# Shaping a nanobody against an LprI-like protein

The target is the lysozyme inhibitor LprI-like N-terminal domain-containing protein from Rhodobacterales.

Target sequence: MTRGMMIAFALVATAAGADEEFVFHDALVQQCYDNATSGKSQDCVGSAADLCMAQNEGGWSTYGMNFCIGEEFAWWDAVLNREYQRVMAASKQVDTEMAGMQVPSVAGALRDMQRAWIGFRDGTCLYEVSQWSNGTGAGPAHAGCMMRLTAEQALYLAGEGHTQ

Starting nanobody, numbered sequentially along the chain: QVQLQESGGGLVQAGGSLRLSCAASGRTSSIGVMGWFRQAPGTEREFVAAIRLALDITYYADSVKGRFTISIDKAKNTVYLQMNSLKPEDTAVYYCAARDAFSRSAMFQYWGQGTQVTVSS

This is the structural model for those sequences.
């Protein structure tokens, strides 16, 4: 998967007179991840999308909001998938070490939790968007909900799967 | 329920300065982002500046960066827009806007009535 930071910087460098593509700064999402995983606040979730909307012409239109929020969502979704695979690998190792003991599977519990979480995220975001369903805000509302819940789960998993 | 009230608009000559204020009232503890938009006749509303109350992160449109400064007095729930080196193209109705901290939408939910800023050449 291409790293968005390199693509974002290249688009910034080539924006003179071009198609005015939106510039998104992946580095701000990385900084947010680094801060949140070092025990600092995760209040920075959404800040890269806000900058994208603020600094690009048309960023606060429906299309601009969907694009900018979608870029940060894609970043957190990639992290979620990466962290899930890392924690799953660690969980399977624990299960192997505990083979022959009558204890619940850690990998099985992780899988069941993540499946339940996907249902929770999708249901929550459908409920929240239903409150905007009479206007142009429904798309950005859904995208924002998906982005924030995915970031929270990615950060939760980032703290998991570490051996003693 | 959040209510926003702007003040500080007026007529000023090009190169001059104005300071806009926006006082928030009601359930202000839920507010996570406050900012300013503007709209000139016959145009779409455009972003000017915003501040995220957590971490005091500020954002500016390119057209105002370096000339405008957003700040907040959290104790008074009041956001300020210091507008320096004003140009005729800054002429617009300026709207204060706010978004809840726990809202998962990027949409600004609360809007003021607007205050007119007119910059004469």

All structures here are computed, and the binding effects estimated from them have not been tested in the lab.

## CDR2 and CDR3 around the target's acidic residues

Round 1 puts R52L and A54L into the binder's CDR2, and predicted binding is reduced. Binder Arg52 forms a salt bridge with target Asp50 and hydrogen bonds to the target backbone at Asp43 and Val45, while binder Ala54 rests against Asp43. Leucine cannot make those polar bonds, a plausible cost, although the variant's placement is too uncertain to show new contacts.

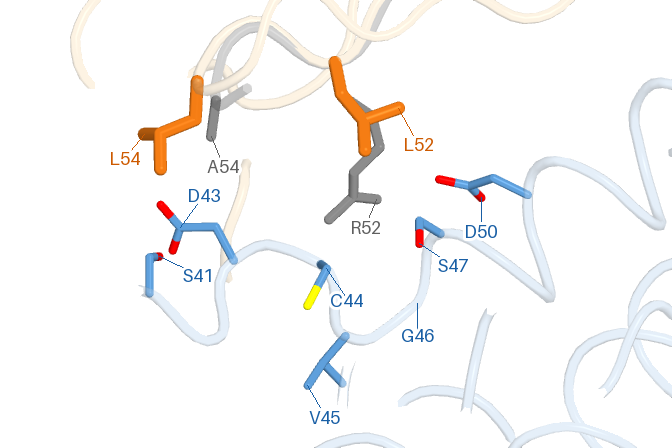
R52L and A54L overlaid on the earlier pose near target Asp43, Val45 and Asp50, with old side chains gray, new ones orange and target residues blue. In every panel, a dashed line is a polar contact in that particular model; only those that persist from model to model count as bonds in the text.

Round 2 pairs R52K with S103G in CDR3, which is predicted to impair binding. No reliable pose emerges. Lysine keeps the positive charge but may not span the same partners as arginine's broad guanidinium group. Binder Ser103 only grazes target Arg148, yet glycine there could loosen the loop.

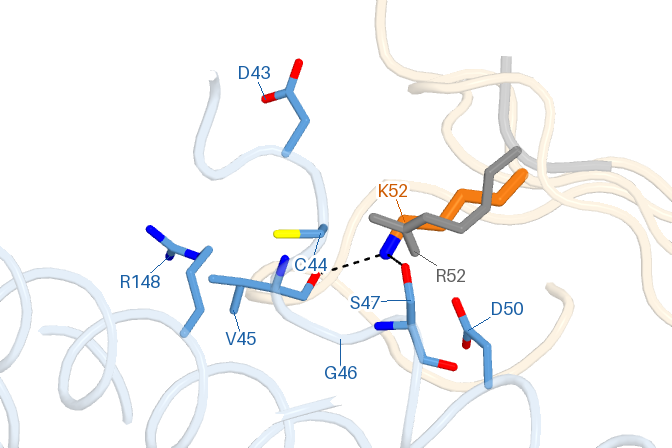
R52K beside target Asp43, Val45, Asp50 and Arg148.

In round 3, the CDR3 mutations R99Y and S105W are expected to reduce affinity. Binder Arg99 also makes a salt bridge to target Asp50, and binder Ser105 sits against target Ala141. Tyrosine gives up the charge and tryptophan may be too large, but without a dependable pose these remain inferences.

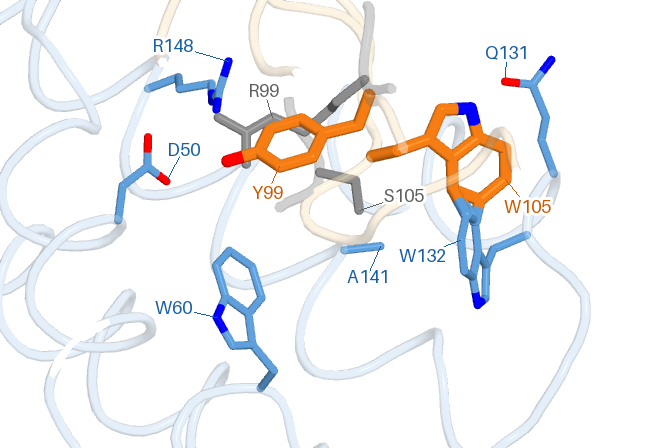
R99Y and S105W with target Asp50, Trp60, Trp132 and Ala141.

Predicted binding also falls with Y59K and S105D in round 4. The binder's Tyr59, in CDR2, lies across target Asp50, Leu51 and Ala54 and hydrogen bonds to the backbone of Ser47. The variant cannot be placed with confidence. Lysine may be a poor substitute for the flat ring, and aspartate may bring an unpaired charge to the target's nonpolar Ala141.

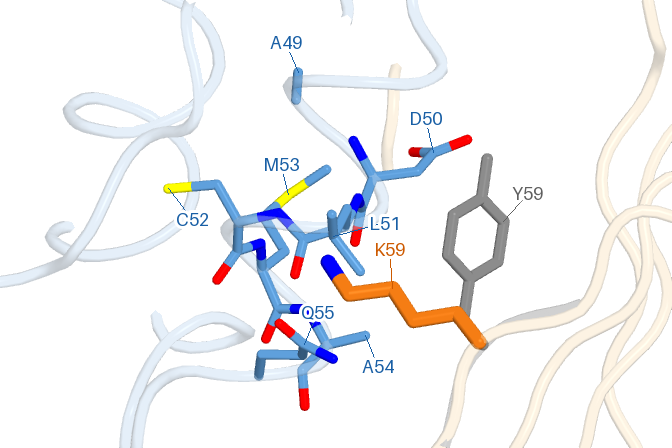
Y59K overlaid on the earlier pose beside target Asp50, Leu51 and Ala54.

Round 5 combines R52S and R104N, lowering expected affinity. In CDR3, Arg104 forms a salt bridge with target Glu128, stretches along Cys145, Arg148 and Leu149, and shares a backbone hydrogen bond with Cys145. Both replacements are probably too short to cover what the arginines reach, though the new pose is unresolved.

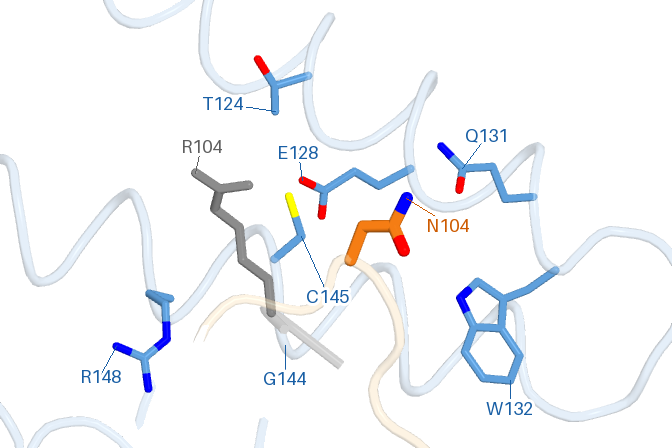
R104N overlaid on the earlier pose among target Glu128, Cys145 and Arg148.

Round 6 brings Y59T and R104M, and predicted binding is reduced. Threonine lacks the ring that covers target Leu51, while methionine keeps a long side chain but has no charge for target Glu128. With no trustworthy pose, either loss could be responsible. The starting design remains the current lead.

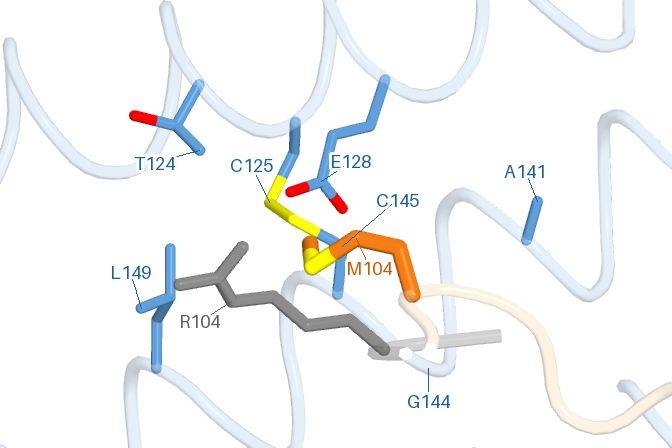
R104M overlaid on the earlier pose near target Thr124, Glu128 and Leu149.

## CDR3 against the target's helices

Round 7 introduces I57L and R104Y, and predicted binding is greatly improved. In CDR2, Leu57 skims target Ser47 just as isoleucine does. Binder Tyr104 gives up the salt bridge but still lies against target Glu128, Cys145, Arg148 and Leu149, keeps the backbone bond to Cys145, and now reaches Thr124. Elsewhere, binder Met107 loses touch with target Gly137.

A rigid ring may fit this helical surface better than a flexible arginine, but the round does not separate the two mutations. Both carry forward in the current lead.

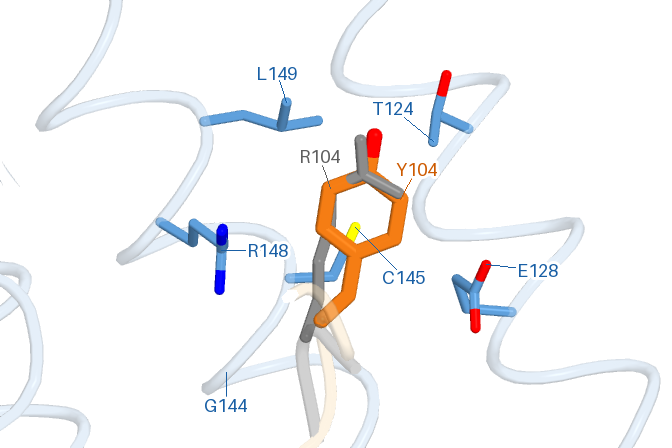
R104Y among target Thr124, Glu128, Cys145, Arg148 and Leu149.

Round 8 adds A101Y and F102L in CDR3, a pair predicted to impair binding. Binder Ala101 has a backbone hydrogen bond to target Arg148, whereas Tyr101 instead contacts and hydrogen bonds to target Asp43. Leu102 loses phenylalanine's light touch on Arg148, and binder Met107 regains target Gly137. The new contacts may not make up for the loop's looser hold on Arg148.

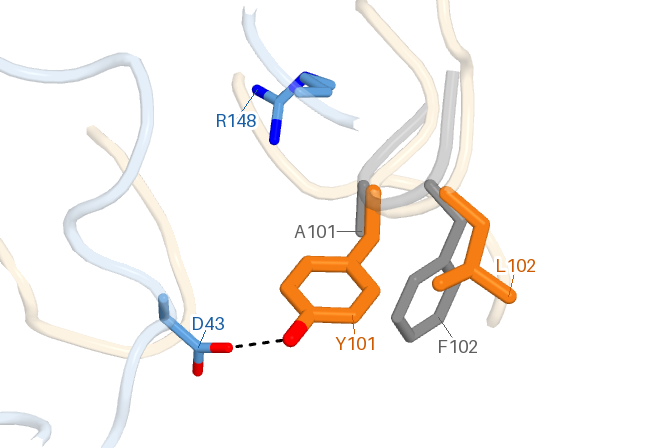
A101Y and F102L with target Asp43 and Arg148.

In round 9, T58L and A106L are expected to enhance affinity. The binder's Ala106, in CDR3, meets target Met53 and Ile69, and leucine keeps both while extending to Met147. This looks like a hydrophobic pocket being filled more completely. Position 58 in CDR2 has no stable target contact before or after, though an indirect contribution is possible. Both mutations join the current lead.

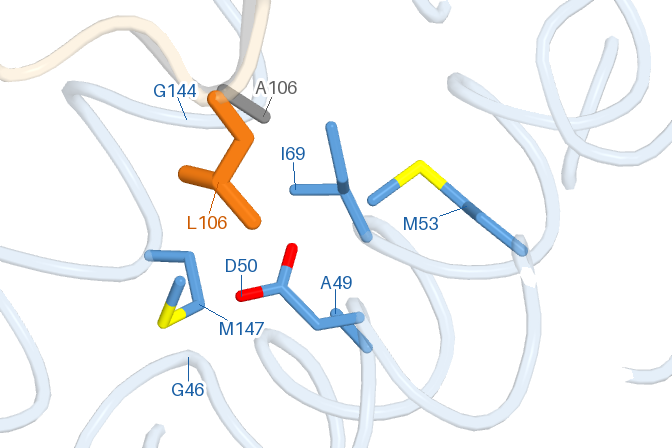
A106L with target Met53, Ile69 and Met147.

## The rim near target Arg148

Round 10 tries S29F and S103L, and predicted binding drops. Binder position 29, in CDR1, makes no lasting target contact in either form. Leu103 retains serine's backbone hydrogen bond to target Arg148, and binder Arg52 no longer sits close to that residue's like charge. These contacts do not explain the decline.

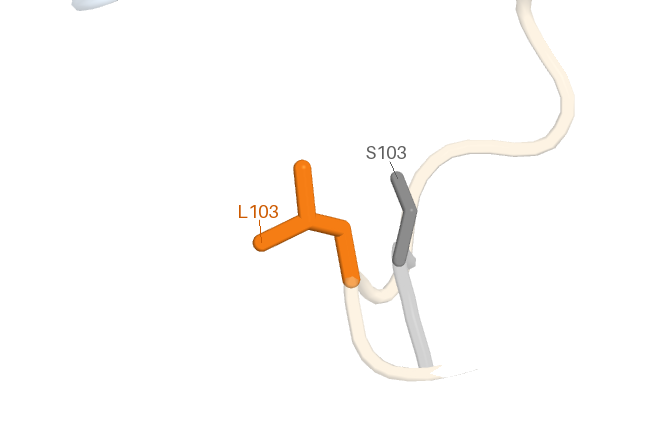
S103L, with no target residue near enough to be drawn.

S103L returns alongside L53I in round 11, and expected affinity is again reduced. Neither side chain at binder position 53, in CDR2, engages the target steadily. This time Leu103 loses the hydrogen bond and merely brushes target Arg148. The shared mutation casts suspicion on Leu103, although it is not tested alone.

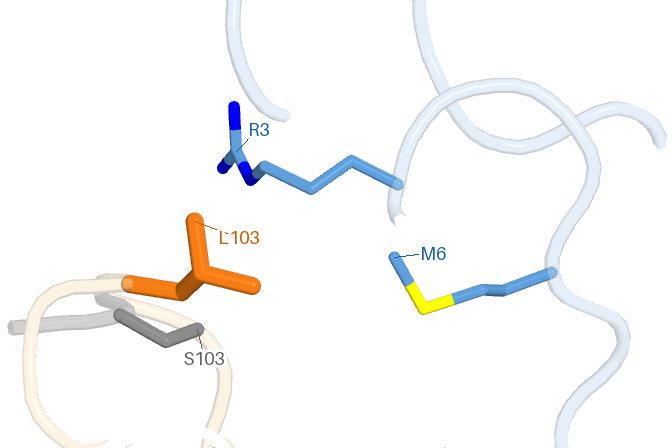
S103L with target Arg3 and Met6.

With S103W and F108I in round 12, predicted binding is sharply reduced. Binder Trp103 trades the hydrogen bond for glancing contacts with target Glu128, Trp132 and Arg148. Farther along CDR3, Ile108 still meets target Trp60, but without phenylalanine's aromatic face. Poorly seated bulk at 103, a lost ring at 108, or both could account for the fall.

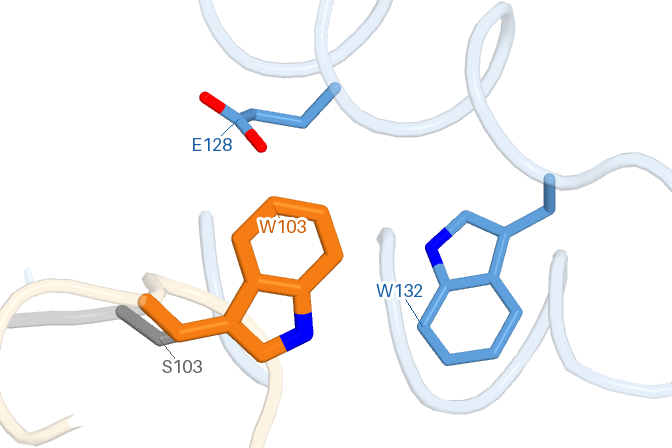
S103W near target Glu128 and Trp132.

## The Glu128 and Asp50 patches of the target

Round 13 makes Y104H and Q109P, which are predicted to impair binding. Binder His104 gains a hydrogen bond to target Glu128 and keeps tyrosine's other neighbors except Thr124. Position 109 has no persistent target contact either way. The smaller ring may cover the patch less well, or proline may strain the base of CDR3.

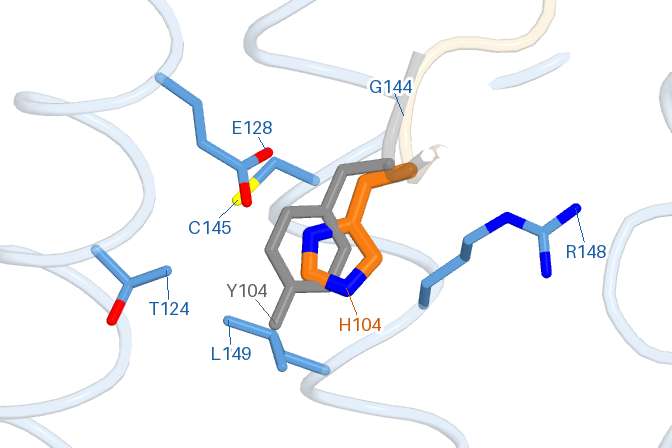
Y104H among target Thr124, Glu128, Cys145 and Leu149.

Expected affinity falls steeply in round 14, with Y59E and Y104I. The variant has no convincing pose. Both binder positions lose a ring that lies across a helical surface, and glutamate would put a negative charge near target Asp50, so poorer packing and repulsion are reasonable suspects.

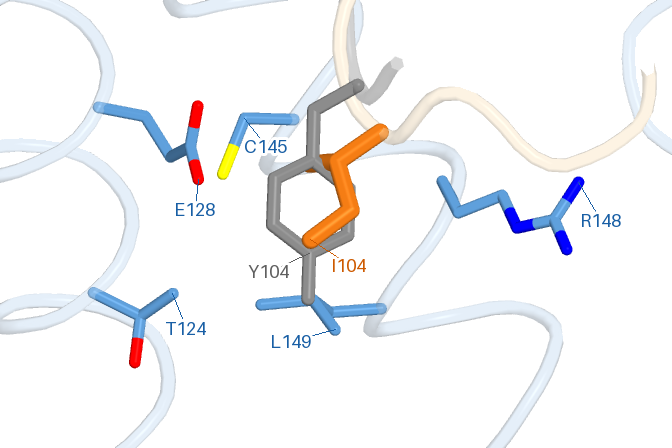
Y104I with target Thr124, Glu128, Arg148 and Leu149.

Round 15 changes the same positions with Y59R and Y104F, and predicted binding is again greatly reduced. The binder's placement is uncertain. Phenylalanine removes only a hydroxyl, so the more drastic Y59R may be the larger liability, even though its charge complements target Asp50. A role for the hydroxyl cannot be excluded.

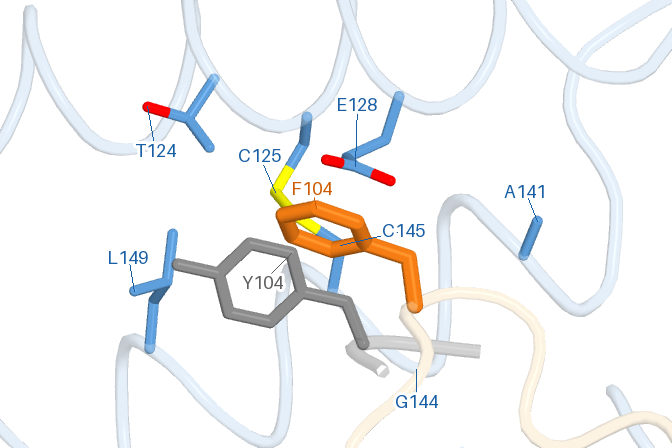
Y104F overlaid on the earlier pose near target Thr124, Glu128 and Cys145.

In round 16, R52T and L55M are predicted to impair binding severely. Binder Leu55, in CDR2, nestles against target Asp43 and Cys44, on the loop that Arg52 also grips. No credible pose shows what methionine does there, but short, neutral threonine is unlikely to link that loop to target Asp50 as arginine does.

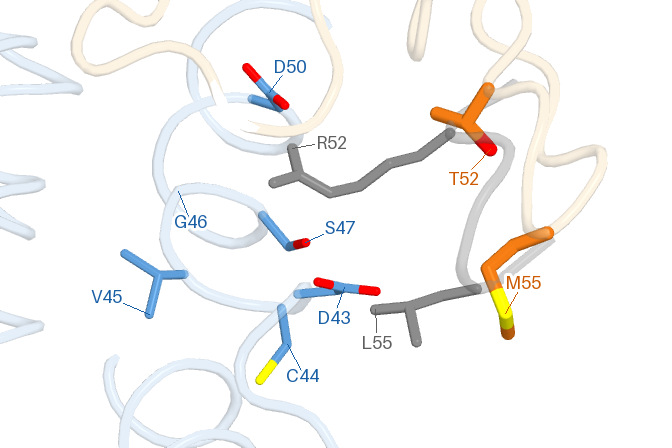
R52T and L55M beside target Asp43, Cys44, Val45 and Asp50.

Round 17 pairs A101K with the reversion Y104R, leaving predicted binding essentially unchanged. Binder Lys101 loses what is by now only a faint alanine contact with target Arg148. Arg104 gives up target Thr124 but forms the salt bridge to Glu128 and the backbone bond to Cys145. Arginine thus seems workable in this setting, a caution against crediting tyrosine alone for round 7. The current lead stays.

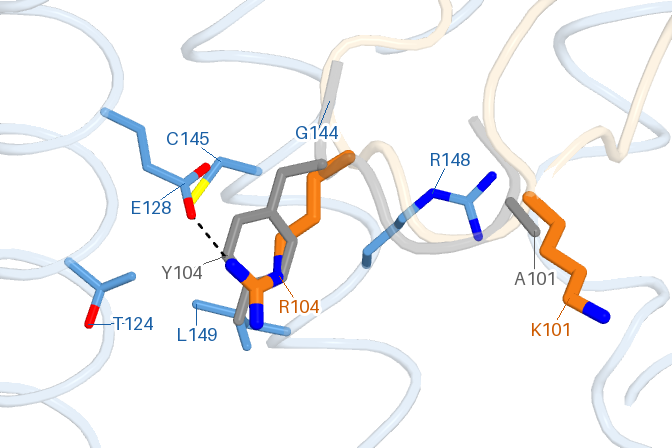
Y104R and A101K with target Thr124, Glu128, Cys145 and Arg148.

Round 18 tests R52L and Y59D, which are expected to reduce affinity. The binder shifts: Leu52 lies against target Asp50, Ala54 and Trp60 without arginine's polar bonds, and Asp59 keeps target Ala54 but hydrogen bonds to Trp60 instead of Ser47. Binder Leu55 picks up target Asp50 and Leu51, and binder Asp62 gains a backbone hydrogen bond to target Glu57. Meanwhile, binder Phe37, Phe47 and Ala54 lose target Trp60, Ala54 and Asp43, respectively. The new arrangement apparently fails to repay those losses.

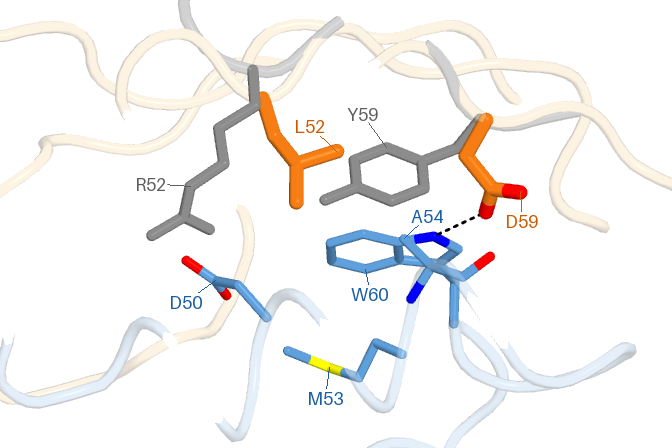
R52L and Y59D near target Asp50, Ala54 and Trp60, with the old binder overlaid on the new pose.

## The whole interface

The best design is the lead from round 9, carrying I57L, T58L, R104Y and A106L. Its predicted binding is greatly improved over the start, and its interface is modeled with moderate confidence.

Final sequence: QVQLQESGGGLVQAGGSLRLSCAASGRTSSIGVMGWFRQAPGTEREFVAAIRLALDLLYYADSVKGRFTISIDKAKNTVYLQMNSLKPEDTAVYYCAARDAFSYSLMFQYWGQGTQVTVSS

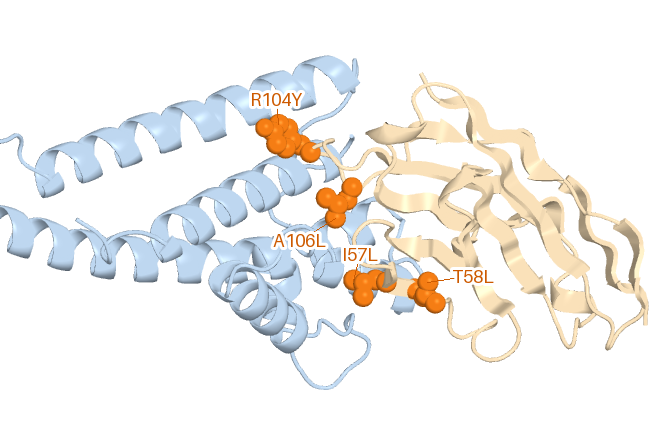
The final complex, with the target pale blue, the binder pale orange and side chains that differ from the start as orange spheres.

Around target Asp50, the predictions favor arginines at binder positions 52 and 99, with Arg52 also bonding to the neighboring loop's backbone, and a tyrosine at 59 that both covers the helix and hydrogen bonds to it. Every variant that replaces one of these has lower predicted affinity, although mutations always come in pairs, so individual roles are inferred.

In CDR3, they favor tyrosine at 104, with arginine a plausible alternative, and leucine at 106 for the hydrophobic pocket of target Met53, Ile69 and Met147. The best design also keeps binder Met107 against target Met65, Trp132 and Pro140, and surrounds target Trp60 with binder Phe108 and framework Phe37 and Phe47.

On this evidence, the changes to avoid are replacing the small serines at binder positions 103 and 105, removing positive charge near target Asp50, and trading the binder's rings at 59 and 108 for nonaromatic side chains.